# Mutating a minibinder against a Corynebacterium YchJ-like protein

Target, a YchJ-like middle NTF2-like domain-containing protein from Corynebacterium (possibly just one domain): MSDFPLSDACPCQSGLCYGDCCFLLHRKMRSAPTAEALMRSRYSAFVLLNADYLLYSWHPSTAPTTLEFDRDLTWNGLSITHTSGGGPFDAVGSVTFMAYYECAGVKNTLTEKSHFSRWEKRWVYESGIVTG

Starting binder, 90 residues: GEEGAFFDENMEDLEENRDDIFDNALETFEERARQAGLSDETVERLERMQERELRRLMRAFRENGMSPRDFIRQGRSLYDKFEEAIEEAA

The site on the target comprised loop residues Q13, S14, L16, R30, A32–T34, P88–A91 and K121, helical E36 and R40, and strand residues V92, R118 and W123. All structures and binding effects here were computed, not measured.

Each round mutated the working design, meaning the best binder so far, and was compared with it.

## Binder helix 1 and its surroundings

Round 1 combined F6L, E27I and Q35R, and was predicted to bind better. The starting binder had no reliable docking position. Now loop residue L6 rested on target V92, while on helix 1, I27 grazed target R30 and P33. R35 formed a salt bridge with target E36, despite the positive R40 nearby. Their separate contributions were unknown, and all three were kept.

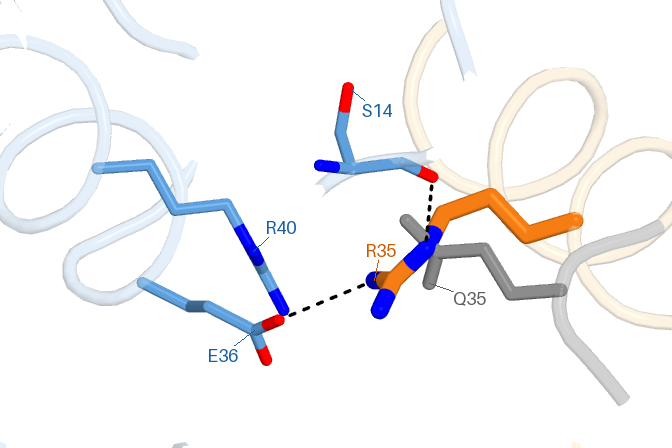
Q35R beside target S14, E36 and R40, with the old side chain gray, the new one orange and target residues blue. In every panel, a dashed line is a polar contact in that particular model; the text follows the consensus of the predictions, so the two can differ.

In round 2, G1N, L14Q and I72L reduced predicted binding. Position 14 lost its packing on target F89, although binder R76 gained some. Position 72 still only brushed that ring, and position 1 stayed clear of the target. Polar glutamine may have been a poor substitute for leucine.

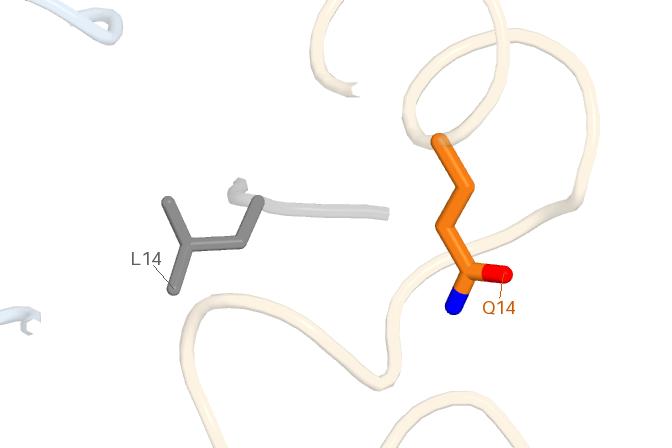
L14Q, with the old binder laid onto the new pose and no target residue close enough to draw.

Round 3 brought G1N, A25V and L54A, and predicted affinity fell sharply. No dependable pose remained. A25 had sat against target P88, where branched valine might not fit, and L54 in helix 2 had lightly touched target F89.

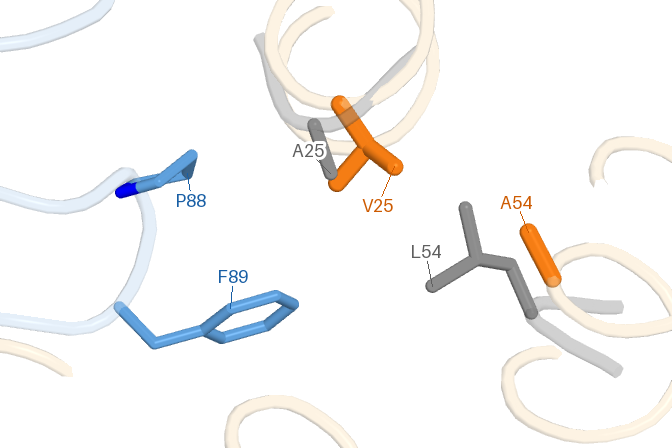
A25V and L54A with target P88 and F89.

The calculation disfavored round 4's L6Y, R35Q and M49R. Y6 lost the contact with target V92, and Q35 merely skimmed target S14, lacking the charge to pair with E36. Position 49 made no contact either way, while binder L57 left target F89. The lost salt bridge was one plausible cause.

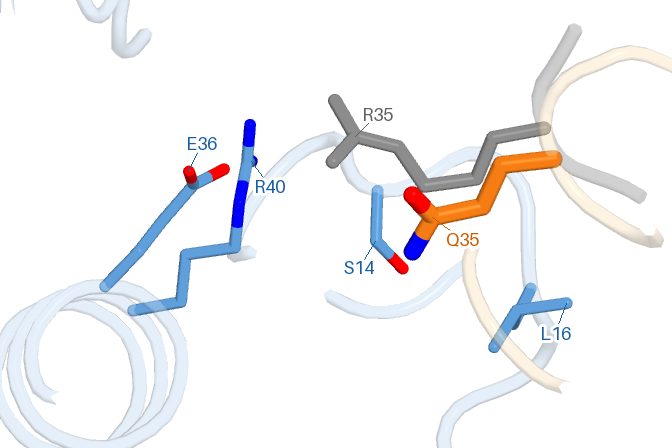
R35Q with target S14, L16, E36 and R40.

M11P and L14H, in round 5, were predicted to be harmful and left the pose uncertain. M11 had made no lasting target contact, but proline could have disrupted helix 1. Histidine also put a polar ring where L14 had met target F89.

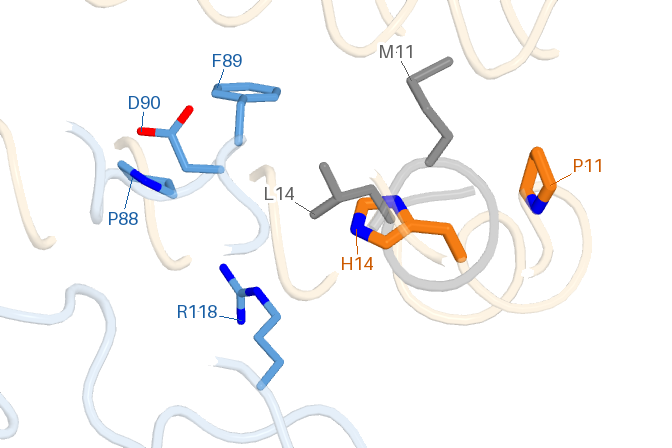
L14H and M11P with target P88, F89, D90 and R118.

## Around target P88–A91 and R118

Round 6 paired L14V with Y79L, and predicted binding improved. On helix 3, L79 covered target P88 and F89 as tyrosine had. V14 no longer reached F89, so losing that contact was tolerable. Compared with glutamine and histidine, valine's hydrophobicity may have mattered, though the contacts did not explain the gain. Both mutations joined the working design.

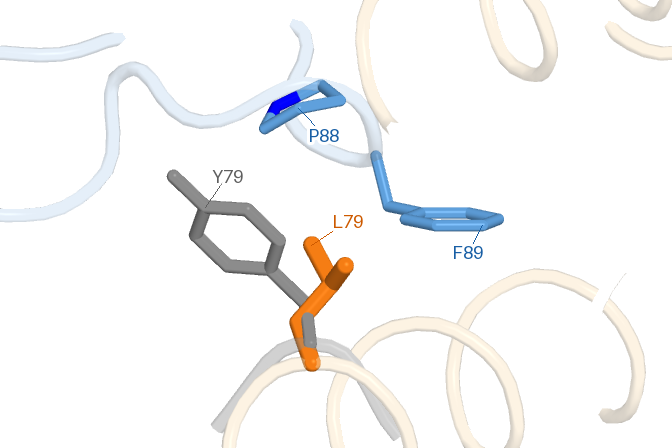
Y79L with target P88 and F89.

With A5L, F7Y and I72L, round 7 was predicted to bind far worse. Position 5 lost a light touch on target A91. Y7 kept target D90 and A91 but traded R118 for F89, while position 72 stayed on F89. Binder D20 lost its salt bridge to target R118, and L57 its packing on F89. Perhaps the added hydroxyl unsettled this corner.

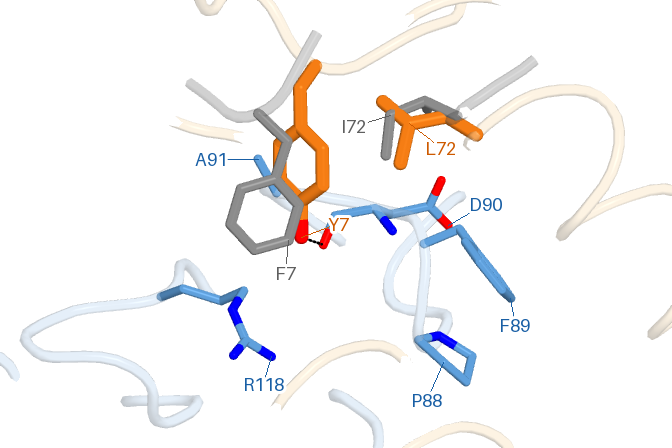
F7Y and I72L with target P88, F89, D90, A91 and R118.

Round 8, D20K with N24Y, was strongly disfavored by the calculation and gave no trustworthy pose. Lysine replaced target R118's acidic partner with a like charge. N24 had nestled against target P33 and P88, where tyrosine was probably too bulky.

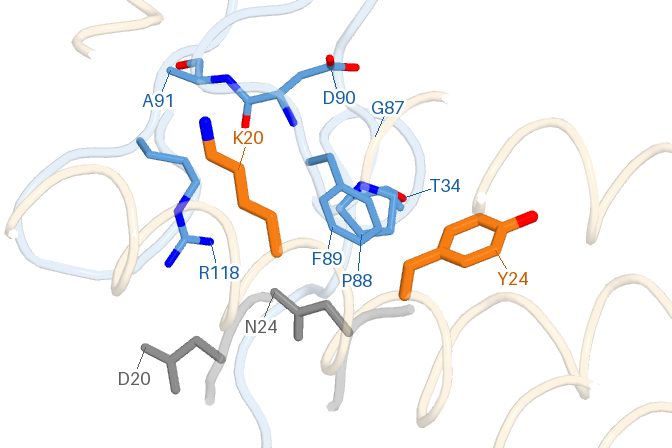
D20K and N24Y laid onto the earlier design's pose, with target T34, G87, P88, F89, D90, A91 and R118.

Predicted affinity dropped steeply in round 9 with F7R, N24L and F71V. The model could no longer place the binder confidently. F7 had lain against target D90, A91 and R118, N24 against the two prolines, and F71 against target F89. Removing two aromatic rings and putting a positive charge near R118 could each have hurt.

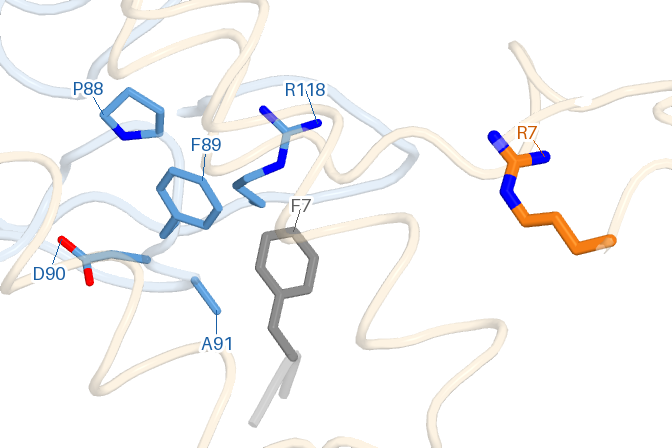
F7R laid onto the earlier design's pose, with target P88, F89, D90, A91 and R118.

## Helix 2 and both sides of the interface

Round 10 tested E47L alone, which was predicted to be helpful and was retained. Neither side chain at this helix 2 position made steady contact with the target, so the contacts offered no explanation.

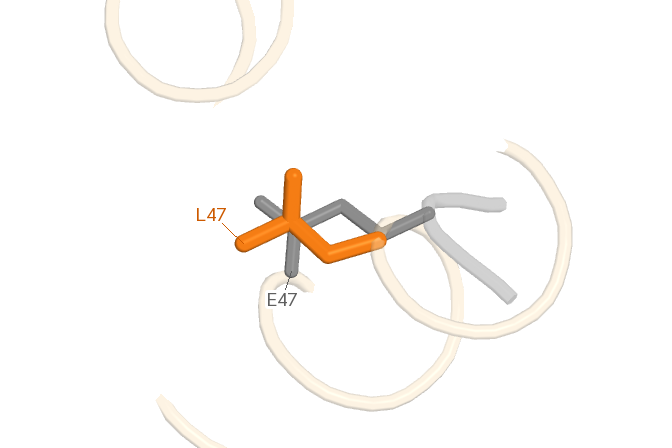
E47L, with no target residue near enough to draw.

L6A and N24G greatly reduced predicted binding in round 11. The pose became unreliable. L6 had only grazed target A91 and V92 by then, whereas N24 had packed on target P33 and P88. Glycine removed that side chain and may also have loosened helix 1.

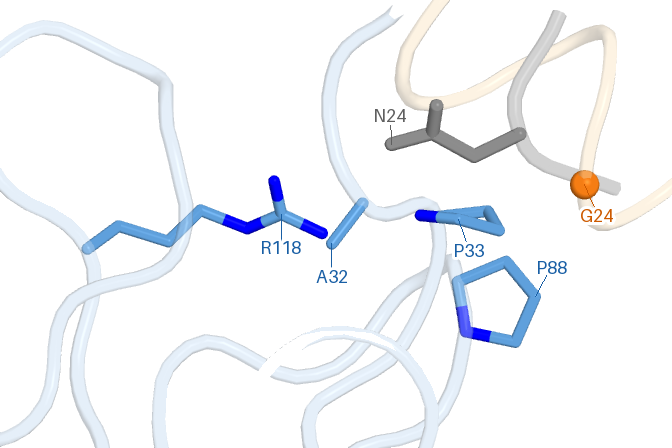
N24G with target A32, P33, P88 and R118.

Round 12's E3A, F7M and R35E were predicted to be very harmful. All three positions lost their target contacts: E3's hydrogen bond to S84, F7's packing on F89–A91, and R35's hold on S14 and E36. Glutamate would be expected to repel E36, consistent with round 4's hint that position 35 needed positive charge.

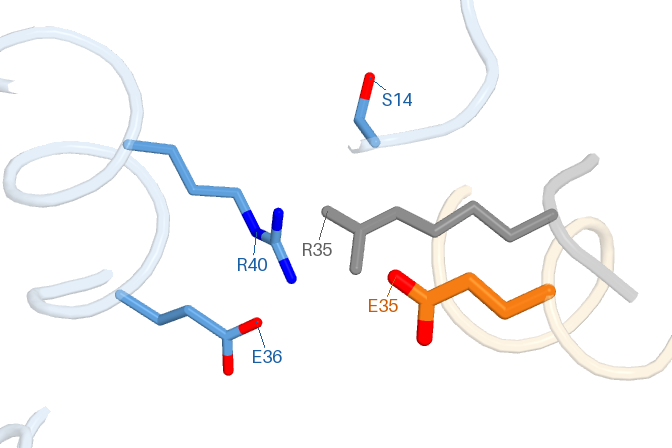
R35E with target S14, E36 and R40.

## Helix 3 and target F89

For round 13, L57S, I72A and R76L, the prediction was much weaker binding. No convincing pose survived. L57 and I72 had both packed on target F89, and R76 had paired with target D90. The smaller side chains likely uncovered the ring, and leucine could not supply the salt bridge.

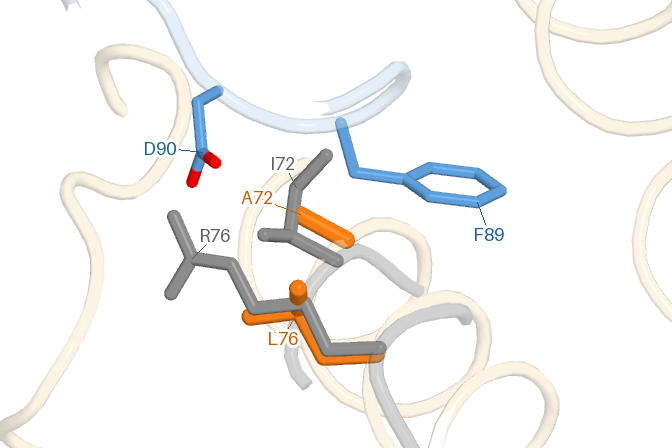
R76L and I72A with target F89 and D90.

The calculation favored round 14, comprising F29V, I72L and A85K, and all three carried forward. Positions 29 and 85 made no target contact before or after. L72 stayed on target F89, and binder R76 gained packing and a backbone hydrogen bond there, while F71 and L79 lost contact with the ring. This rearrangement may have helped, but I72L had also appeared in two disfavored rounds and could not take sole credit.

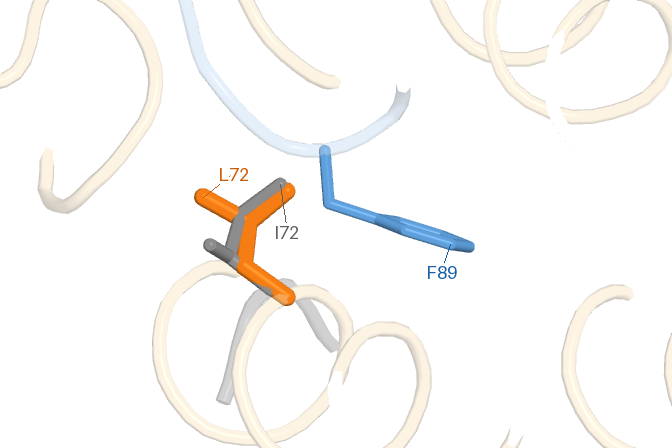
I72L with target F89.

## Along helix 1, from target P33 to K121

Predicted affinity rose in round 15 with E31I, R32E and V43I. E31 had only brushed target L16 and A37, whereas I31 packed on target P33, a plausible match between nonpolar surfaces. Position 32 gave up a faint contact with target T34, and position 43 remained off the interface. This became the working design.

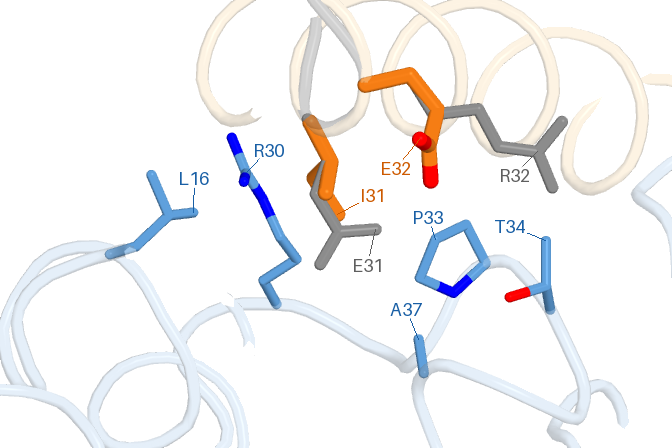
E31I and R32E with target L16, R30, P33, T34 and A37.

Round 16's D8G, N17D and E87A left predicted binding essentially unchanged, and were not kept. N17 had skimmed target R118 and K121, and D17 made a salt bridge with K121. Positions 8 and 87 had no target contacts. The new charge pair brought no net benefit in this combination.

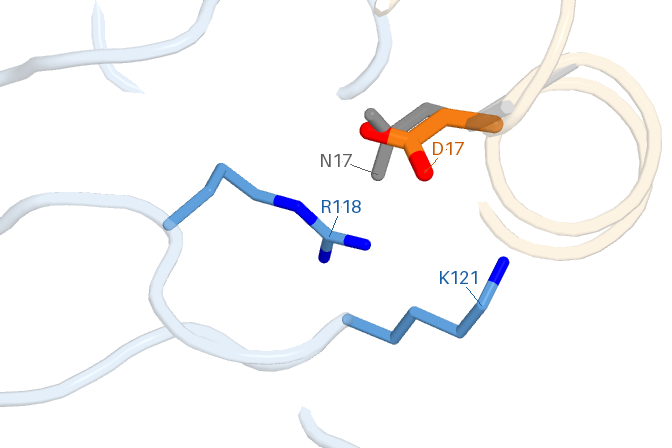
N17D with target R118 and K121.

In round 17, N17D, N24D and S77R were predicted to bind worse. D17 again paired with target K121, and D24 added a salt bridge to target R118 while staying on P33 and P88. Position 77 remained out of contact. However, binder E16 and D20 lost their contacts with K121, and T28 left P88. The new pairings may have come at the expense of the existing fit.

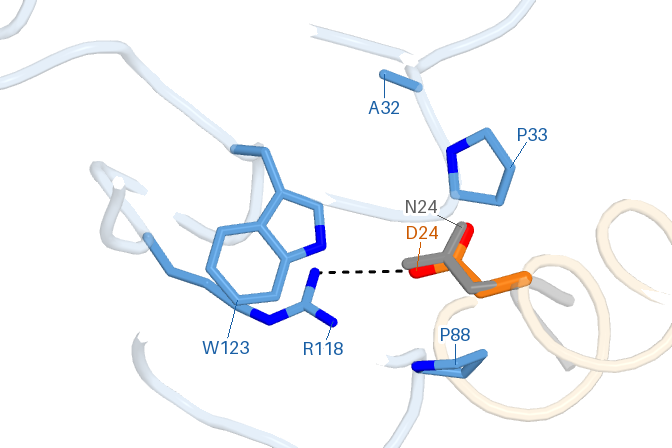
N24D with target A32, P33, P88, R118 and W123.

## The whole interface

The best design came from round 15 and was predicted to bind far better than the start, with a confident pose: GEEGALFDENMEDVEENRDDIFDNALITVEIEARRAGLSDETIERLLRMQERELRRLMRAFRENGMSPRDFLRQGRSLLDKFEEKIEEAA

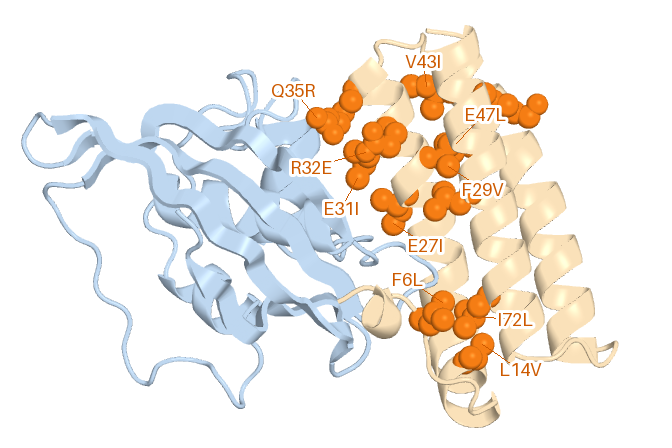
The final complex, with the target pale blue, the binder pale orange and side chains that differ from the start as orange spheres.

The predictions favored a largely nonpolar cover for target P88 and F89, supplied by binder F7, I21, A25, T28, L72 and L79. R76 also packed there, hydrogen bonding to the F89 backbone and pairing with target D90. Target P33 was met by hydrophobic I27 and I31 and by compact, neutral N24.

Around that patch, the calculations favored complementary charges: binder R35 at target E36, D20 at target R118, and the untested E30 at target R30. Binder E16 added a backbone hydrogen bond with target K121.

Disfavored designs replaced F7 or N24, reversed the charge at 20 or 35, enlarged A25, put proline or glycine into helix 1, made position 14 polar, or trimmed the side chains around target F89 and D90. These changes all came in combinations, so individual blame remained an inference. Extra salt bridges to target K121 and R118 brought no predicted gain in the variants tried.